# Editing a Nanobody Against a STAS Domain-Containing Protein

One leucine sits at the heart of this site. It lies on a helix of the target, and five side chains of the starting binder gather around it, four of them aromatic. The target is a STAS domain-containing protein from Oscillatoriales, and the sequence used here may be one domain of it. The binder is a nanobody, a single antibody domain that reaches its target mostly through three loops, CDR1 to CDR3. None of the binders discussed here has been made or tested; their structures and their effects on binding are all computed predictions.

Target sequence: MALLIRPSNDFNKKNSSLLQKKLQKILATRSEHCCVVDLASLNSINNYGLMTLFALRRIAKKNDCNLYLINLNDSVKYCLELTGLDQIFEVKQKSRQTHLNSEILCH

Starting nanobody: QVQLQESGGGLVEAGGSLRLSCLGSGLISNFLFVGWFRQAPGKEREFVASIIFIFDFTNYADSVKGRFTISRDNAKNTVYLQMSSLKPEDTAVYYCAGEQERRGRVWGQGTQVTVSS

Here is the predicted structure of the unmutated complex.
């Protein structure tokens, strides 16, 4: 199964730090091969958003876990395209399965 | 509102080098990032390189890795694209663009680079 991370709003210093600590703790106690970040609640990406995405990628990579992004709005998607980060982060389509218990298109 | 202006384009022989500059009319250190893009005749604009200012992270399109280097000089309020080992396929109008966190995106007007064989 895959780990699902769902931030509730745009990133700031506090929520970024808390999310990083939470992911580190989960991956220290669970063997996950896939981590999905659901960005549906982000209106835009800011400096903390950029820093957080890189930090989550580093944490996932350290734990042999693949990181995927889903549900980018047009603004966030365009930001990844303008930076070329769409070549670094894998953007995936969310599964349409009716049971939402971390059903992820992780291969 | 900060505006961006490219300079340094021109005609160069294959294997040659050029340095492009992207100058801001105001402080660009407050941008999230600056990127370079290019558009050849009849083609869509494509990503070339970017620098993310918060931690100076640089990123490159596969077609230019090892040949192009993006950098910045905050004192001169400028982002550079050093292009080396140029190929005819690098012929395009080159644009710089950036994004201010709460003010949106800014594009330059472009500078022509022509690489002759």
């Amino acid at each position: 199964m895959a780990l699902l991370i769902r931030p509730s709003n745009d990133f700031n210093k506090k929520n970024s730090s808390l999310l990083q600590k939470k992911l580190q703790k989960i991956l220290a106690t669970r063997s996950e091969h896939c981590c999905v970040v659901d960005l549906a609640s982000l209106n835009s990406i800011n400096n903390y958003g950029l820093m957080t995405l890189f930090a989550l990628r580093r944490i996932a990579k350290k734990n042999d876990c693949n990181l995927y992004l889903i549900n980018l709005n047009d603004s966030v998607k365009y930001c990844l395209e303008l930076t070329g980060l769409d070549q670094i982060f894998e953007v995936k389509q969310k599964s349409r399965q009716t049971h939402l218990n971390s059903e992820i298109l992780c291969h | 509102q900060v505006q961006l202006q490219e300079s340094g384009g021109g005609l160069v022989e294959a294997g040659g080098s050029l340095r492009l500059s992207c100058l801001g009319s105001g402080l660009i250190s407050n941008f999230l990032f600056v990127g370079w893009f290019r558009q050849a005749p009849g083609k869509e604009r494509e990503f070339v390189a970017s620098i993310i200012f918060i931690f100076d992270f640089t990123n490159y399109a596969d077609s230019v890795k090892g040949r192009f280097t993006i950098s910045r000089d905050n004192a001169k309020n400028t982002v550079y694209l050093q292009m080396s080992s140029l190929k005819p396929e690098d012929t395009a109008v080159y644009y710089c663009a950036g994004e201010q966190e709460r003010r949106g995106r800014v594009w330059g007007q472009g500078t022509q680079v022509t690489v002759s064989s």

Residues are numbered sequentially along each chain, so the nanobody numbers do not follow an antibody scheme. The central leucine is the target's Leu82. In the starting model the binder's Phe33, Phe37, Phe47, Arg105 and Trp107 all pack against it. To one side, the binder's CDR2 lies over a greasy helical stretch of the target containing Met51 and Phe54. At the end of the Leu82 helix, the binder's Ser50 and Asn59 use their side chains to hydrogen-bond to the target's backbone around Thr83 and Gly84. Each variant below is compared with the running best, which at the outset is the starting design.

## Ile54Met

Ile54 is in CDR2, where it packs against the target's Asn47 and Met51. The edit swaps one greasy side chain for a longer, more flexible one.

What is modeled here is Ile54Met, and it appears to impair binding to the target. The running best is unchanged. Met54 still meets Asn47 but loses Met51, and elsewhere the binder's Glu101 lets go of the target's Asn46. The longer side chain probably fits this spot less well, although the loss at Glu101 may contribute.

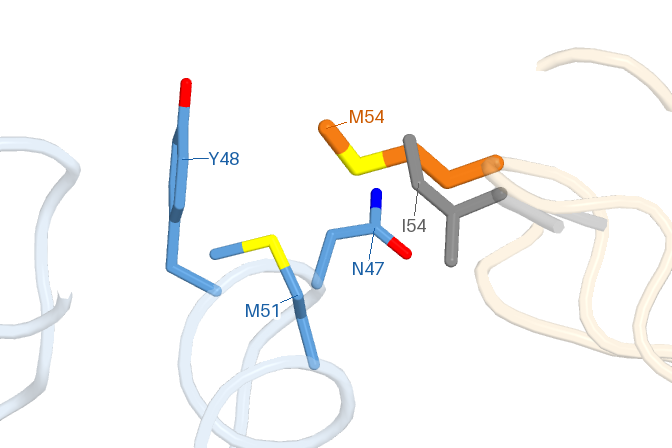
Close-up of Ile54Met, with the old side chain in gray, the new one in orange and the target's Asn47, Tyr48 and Met51 in blue. Here and below, any dashes link polar atoms that lie close in one sampled model; some don't hold up in repeat predictions, and the text doesn't count them.

## Phe33Met

Phe33, in CDR1, lies against the target's Cys79, Leu82 and Thr83. The edit keeps a sizable greasy side chain but removes the aromatic ring.

Honestly, the Phe33Met mutant looks like a large step backward in the predictions, and it is set aside. The model offers no placement of this variant reliable enough to read contacts from. A likely reason is that methionine cannot replace the flat, broad surface of the ring beside Leu82.

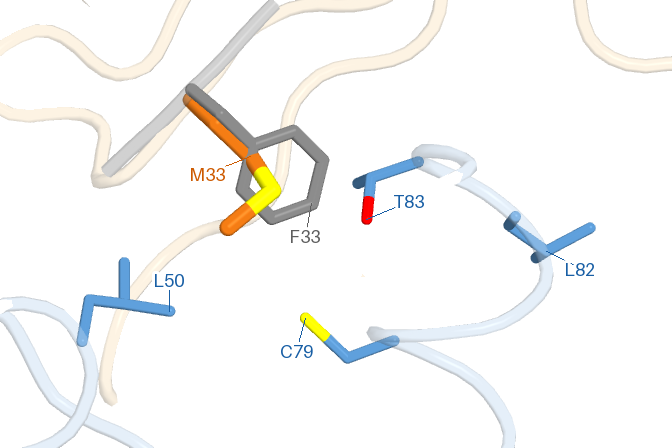
Close-up of Phe33Met, with the target's Leu50, Cys79, Leu82 and Thr83.

## Ile54Val

This edit returns to Ile54 and its contacts with the target's Asn47 and Met51. Valine is one carbon smaller than isoleucine and has a similar branched shape.

For the Ile54Val variant, the predicted binding affinity improves, so Val54 is carried forward in the new running best. Val54 touches the same two target residues as before. The contacts therefore show that the smaller side chain is tolerated, but they don't explain the gain.

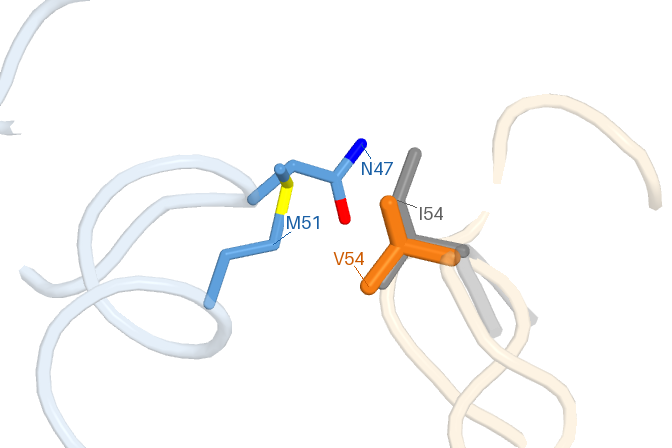
Close-up of Ile54Val, with the target's Asn47 and Met51.

## Ser50His

Ser50 is a small CDR2 residue. Its side chain hydrogen-bonds to the backbone of the target's Thr83 and also packs on that residue. Histidine is polar too, but much larger.

The model takes up Ser50His, and it appears to impair binding to the target severely. The running best keeps Ser50. No dependable arrangement emerges for His50, so its contacts can't be compared. The added bulk is the likely problem, in a place where serine sits close to the target.

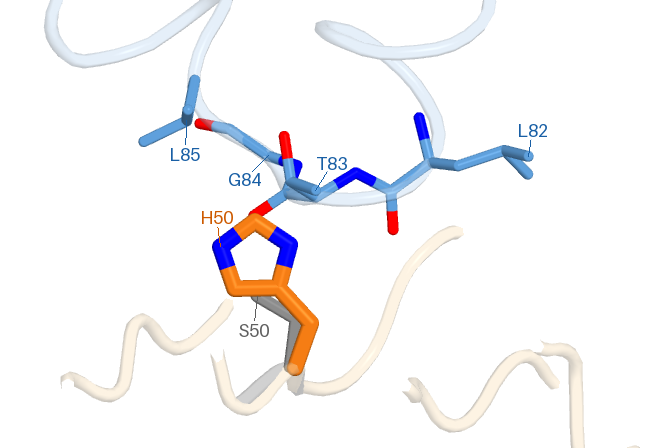
Close-up of Ser50His, the variant laid onto the earlier design's pose, with the target's Leu82, Thr83, Gly84 and Leu85.

## Phe33Leu

Phe33 is edited again, this time to leucine, which is greasy and compact. The phenylalanine it replaces packs on the target's Cys79, Leu82 and Thr83.

Honestly, the Phe33Leu mutant looks like a big step backward by prediction, and Phe33 stays. Once more the predicted complex is too uncertain to interpret contact by contact. Leucine and methionine are both greasy and both lack a ring, which suggests that aromaticity matters here, beyond simple greasiness.

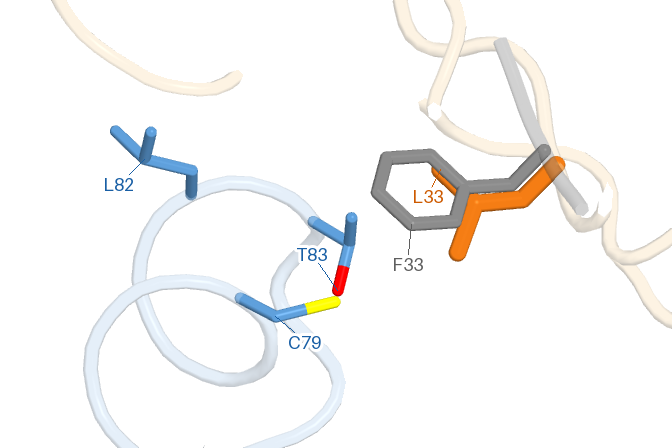
Close-up of Phe33Leu, with the target's Cys79, Leu82 and Thr83.

## Leu32Gly

Leu32, in CDR1, packs on the target's Asn46 and Asn47, where a loop leads into a helix. Glycine removes the side chain altogether.

For the Leu32Gly variant, the predicted binding affinity declines sharply, and the running best is kept. The model cannot place the variant with confidence. Glycine has no side chain with which to cover the two asparagines, which probably accounts for at least part of the loss.

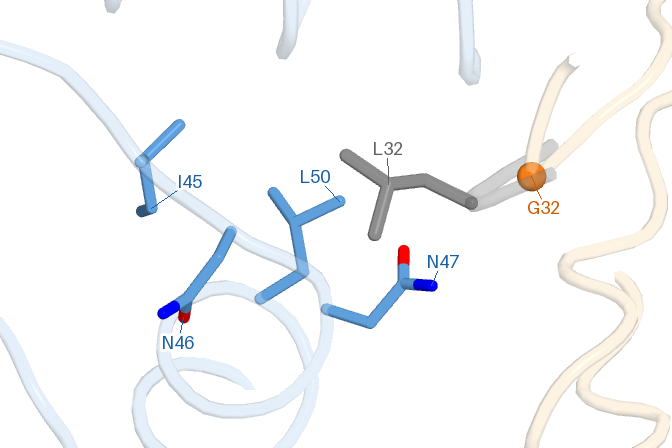
Close-up of Leu32Gly, with the target's Ile45, Asn46, Asn47 and Leu50.

## Asn59Lys

Asn59 is in CDR2, and its side chain hydrogen-bonds to the backbone of the target's Thr83 and Gly84. Lysine is longer and carries a positive charge.

What is modeled next is Asn59Lys, and it appears to impair binding to the target by a wide margin. Asn59 remains in the running best. No trustworthy pose is available to show where Lys59 goes. The likely trouble is a long, charged side chain taking the place of a compact, neutral one.

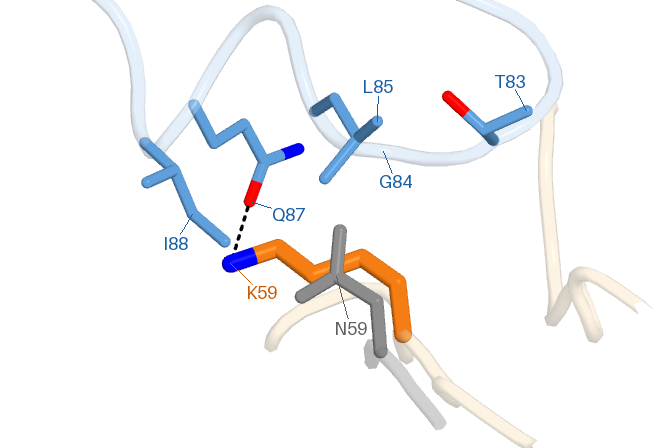
Close-up of Asn59Lys, with the target's Thr83, Gly84, Leu85, Gln87 and Ile88.

## Gly35Leu

Gly35, in CDR1, makes only slight contact with the target's Leu82. The edit puts a full greasy side chain where there was none.

Honestly, the Gly35Leu mutant looks like a major step backward on the computed ranking, and it is dropped. Leu35 does pack on Leu82, and the binder's Ser50, Ile52 and Phe55 pick up new contacts. In exchange, Phe37 loses Leu82, and Phe47 loses Thr83 and Gly84. The new bulk probably displaces those two framework rings, a cost the added contacts don't cover.

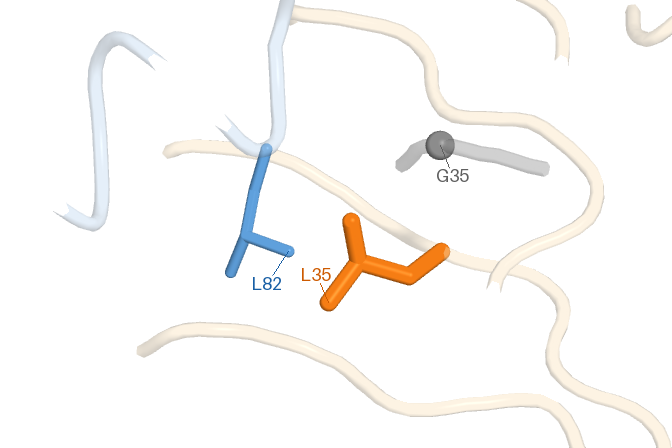
Close-up of Gly35Leu, with the target's Leu82.

## Asn59Ser

Asn59 still holds the backbone of the target's Thr83 and Gly84 through side-chain hydrogen bonds. Serine is also polar and neutral, but shorter.

For the Asn59Ser variant, the predicted binding affinity declines, and Asn59 is retained. Ser59 only grazes Thr83 and Gly84, and both hydrogen bonds are gone. Ile52 gains packing on Thr83, which isn't enough to compensate. Serine is probably too short to do asparagine's job.

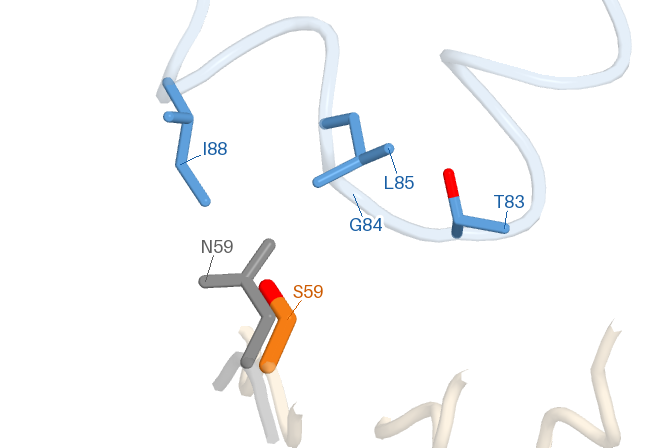
Close-up of Asn59Ser, with the target's Thr83, Gly84, Leu85 and Ile88.

## Phe55Tyr

Phe55, in CDR2, packs on the target's Met51 and Phe54. Tyrosine keeps the ring and adds a polar hydroxyl group.

The model tests Phe55Tyr, and it appears to impair binding to the target badly. The running best keeps Phe55. Tyr55 holds on to Met51 but loses Phe54. The hydroxyl is the only chemical difference, so a polar group set against a greasy surface is the likely cause.

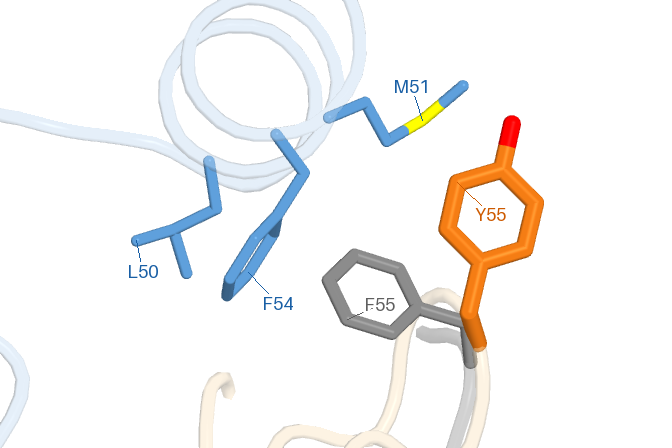
Close-up of Phe55Tyr, with the target's Leu50, Met51 and Phe54.

## Phe55Leu

Here Phe55, with its contacts to the target's Met51 and Phe54, becomes leucine. The side chain stays greasy but loses its ring.

Honestly, the Phe55Leu mutant looks like an improvement, as far as prediction can tell, and Leu55 joins Val54 in the new running best. Leu55 keeps both earlier contacts and adds the target's Leu50. A smaller, wholly greasy side chain seems to suit this helical surface.

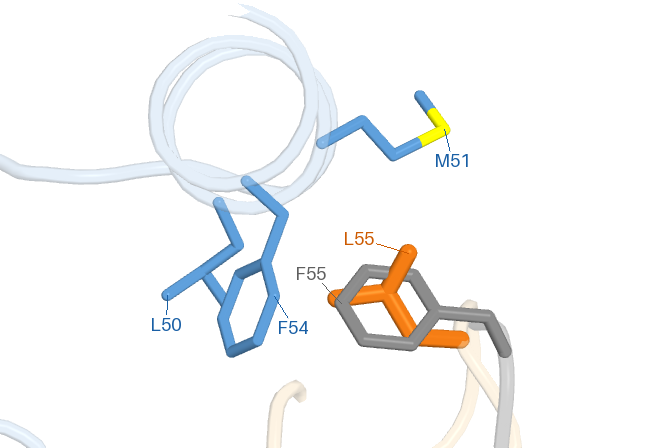
Close-up of Phe55Leu, with the target's Leu50, Met51 and Phe54.

## Leu32Gly, now beside Leu55

The same CDR1 edit is tried on the updated background, where Leu32 still packs on the target's Asn46 and Asn47.

For this Leu32Gly variant, the predicted binding affinity again declines sharply, and Leu32 stays. This time the contacts can be read. Gly32 has only a faint touch on Asn47, while Phe33 loses Cys79, Phe47 loses Leu82 and Leu55 loses Leu50. Removing the side chain probably leaves a gap, and the damage extends beyond position 32.

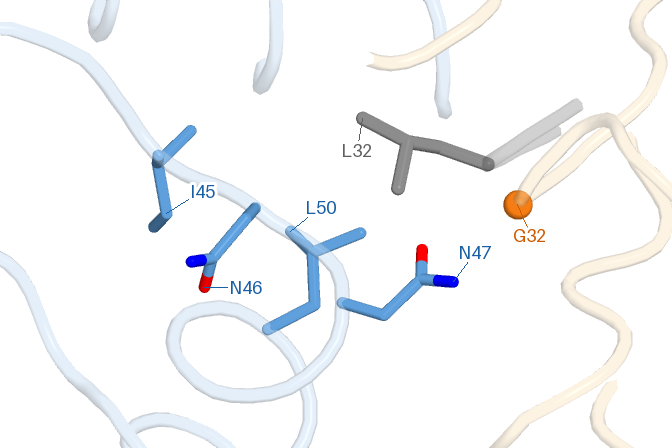
Close-up of Leu32Gly on the updated background, with the target's Ile45, Asn46, Asn47 and Leu50.

## Leu32Arg

Leu32 and its packing on the target's Asn46 and Asn47 are now exchanged for arginine, which is long, charged and able to form several hydrogen bonds.

What is modeled in this case is Leu32Arg, and it appears to impair binding to the target, so it is not adopted. Arg32 hydrogen-bonds to the backbone of Ile45 and Asn46 and to Asn47, and it still packs on Asn46. Meanwhile Phe47 loses Leu82, Leu55 loses Leu50 and Glu101 loses Asn46. The new polar contacts apparently don't repay the greasy ones lost elsewhere.

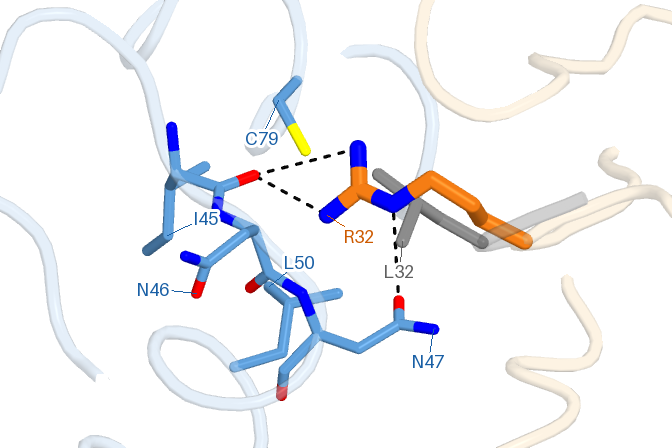
Close-up of Leu32Arg, with the target's Ile45, Asn46, Asn47, Leu50 and Cys79.

## Leu55Glu

Leu55 packs on the target's Leu50, Met51 and Phe54. The edit places a negative charge against that greasy trio.

Honestly, the Leu55Glu mutant looks like a severe step backward in the model's estimate, and Leu55 remains. The prediction gives no firm position for the variant. A charged side chain has little to gain from three greasy neighbors, which is the probable reason.

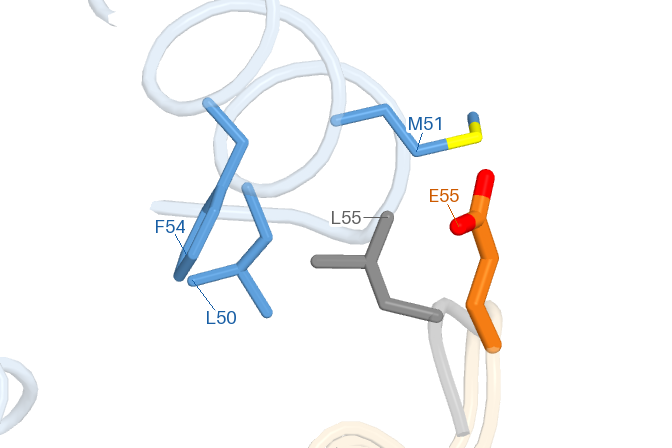
Close-up of Leu55Glu, the variant laid onto the earlier design's pose, with the target's Leu50, Met51 and Phe54.

## Asn59Leu

Asn59, with its side-chain hydrogen bonds to the backbone of the target's Thr83 and Gly84, now becomes leucine, which is similar in size but cannot form them.

For the Asn59Leu variant, the predicted binding affinity holds roughly steady. With no clear gain, the running best keeps Asn59. Leu59 packs on Gly84 and Leu85 instead, Ile52 gains Phe54, and Phe47 loses Leu82. Greasy packing probably makes up for the missing hydrogen bonds.

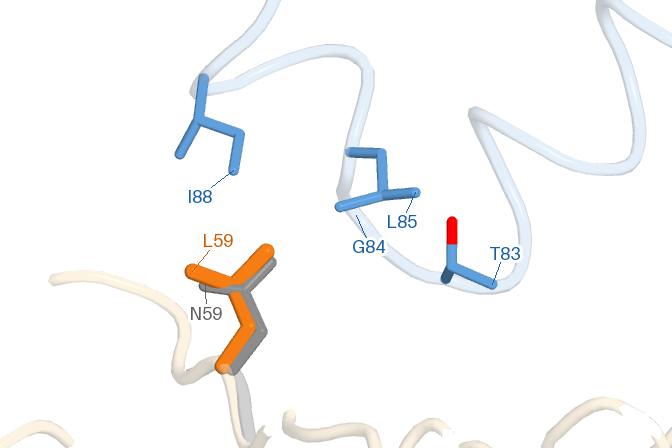
Close-up of Asn59Leu, with the target's Thr83, Gly84, Leu85 and Ile88.

## Arg105Pro

Arg105, in CDR3, hydrogen-bonds through its side chain to the backbone of the target's Ser75 and packs on Tyr78 and Leu82. Proline is smaller, uncharged and unable to make that hydrogen bond.

The model now considers Arg105Pro, and it appears to enhance binding to the target. Pro105 is carried forward with Val54 and Leu55. It keeps the packing on Tyr78 and Leu82, while the binder's Trp107 gains a hydrogen bond to Tyr78 and Phe47 loses Leu82. An uncharged side chain may simply be better suited to packing here.

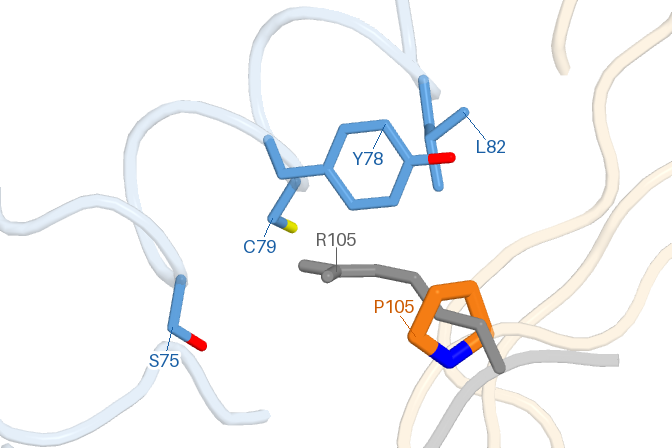
Close-up of Arg105Pro, with the target's Ser75, Tyr78, Cys79 and Leu82.

## Gly35Pro

Gly35 still makes only slight contact with the target's Leu82. Proline adds a rigid ring at this tight spot.

Honestly, the Gly35Pro mutant looks like a step backward, again by prediction, and Gly35 is kept. Pro35 packs on Leu82, but Ile52 loses Thr83 and Trp107 loses its hydrogen bond to Tyr78. As with leucine at this position, added bulk probably disturbs neighbors that matter more.

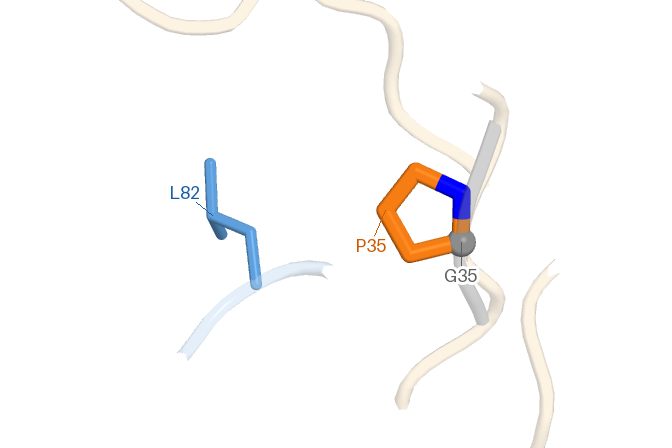
Close-up of Gly35Pro, with the target's Leu82.

## Leu55Gly

Leu55 and its contacts with the target's Leu50, Met51 and Phe54 are replaced by glycine, which has no side chain to offer.

For the Leu55Gly variant, the predicted binding affinity declines steeply, and the running best is unchanged. Gly55 keeps no lasting contact with the target. The likely reason is the loss of the greasy side chain that covered all three residues.

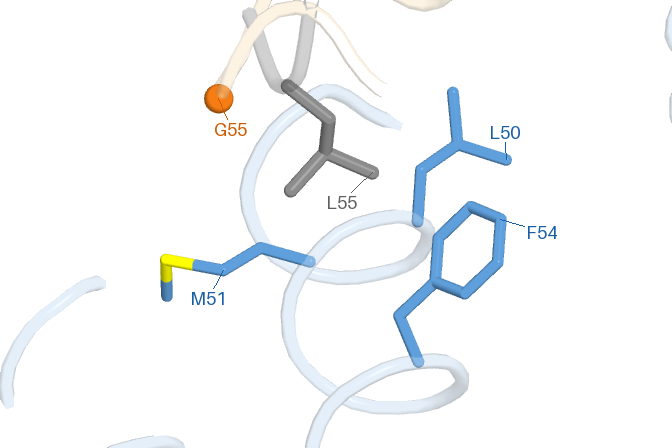
Close-up of Leu55Gly, with the target's Leu50, Met51 and Phe54.

## Ile52Gly

Ile52, in CDR2, packs on the target's Thr83 and Leu85 in the running best. Glycine strips that side chain away.

What is modeled is Ile52Gly, and it appears to impair binding to the target heavily, so Ile52 stays. The variant's pose is too uncertain to support a contact-level account. Losing a greasy side chain between Thr83 and Leu85 is the probable cause.

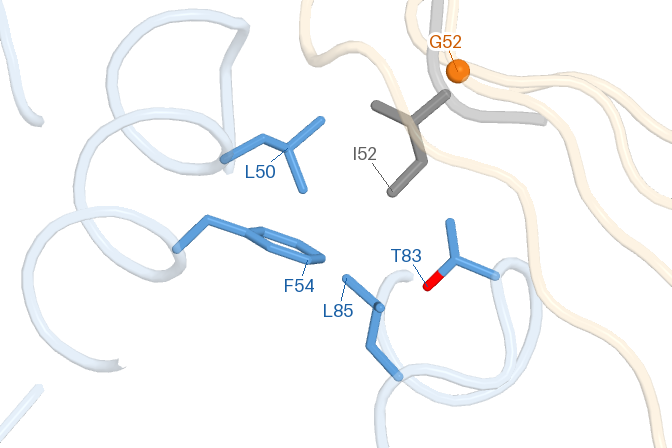
Close-up of Ile52Gly, the variant laid onto the earlier design's pose, with the target's Phe54, Leu50, Thr83 and Leu85.

## The best design

The overall best design carries Ile54Val, Phe55Leu and Arg105Pro, and it is predicted to bind far better than the starting design. Its modeled interface is a confident one.

Best nanobody: QVQLQESGGGLVEAGGSLRLSCLGSGLISNFLFVGWFRQAPGKEREFVASIIFVLDFTNYADSVKGRFTISRDNAKNTVYLQMSSLKPEDTAVYYCAGEQERRGPVWGQGTQVTVSS

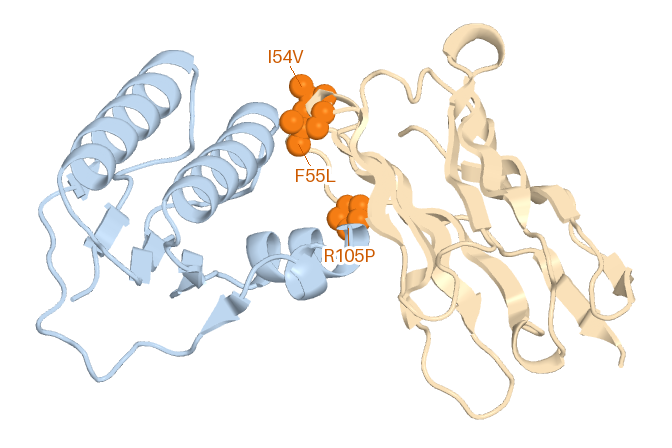
The whole final complex, with the target in pale blue, the binder in pale orange and the side chains that differ from the start as orange spheres.

## What this target wants from a binder

The predictions favor a greasy, closely fitted binder surface centered on the target's Leu82. Position 33 wants an aromatic ring, since neither methionine nor leucine can stand in for phenylalanine. Position 35 wants glycine, because both larger residues tried there gain Leu82 but cost contacts nearby.

Over the target's Leu50, Met51 and Phe54, position 55 favors leucine. Phenylalanine is workable, while tyrosine, glutamate and glycine all fare much worse, so polarity, charge and an empty space are best avoided. At position 54, compact, branched valine ranks above isoleucine, and methionine falls below it, though the contacts don't explain valine's advantage. Position 52 needs a side chain; isoleucine serves well, and only glycine was tried against it.

Near the target's Asn46 and Asn47, position 32 favors leucine. Glycine fails on two backgrounds, and arginine's hydrogen bonds don't rescue it. Position 50 favors small, polar serine over bulky histidine.

Position 59 is more permissive. Asparagine's hydrogen bonds and leucine's packing come out about equal, whereas serine is worse and lysine much worse. At position 105, proline ranks above arginine, so a hydrogen bond to the target's Ser75 seems dispensable when packing on Tyr78 and Leu82 is kept. Across the site, the predictions reward side chains that fill the greasy surface without crowding their neighbors, and a new contact counts for little if it costs established ones.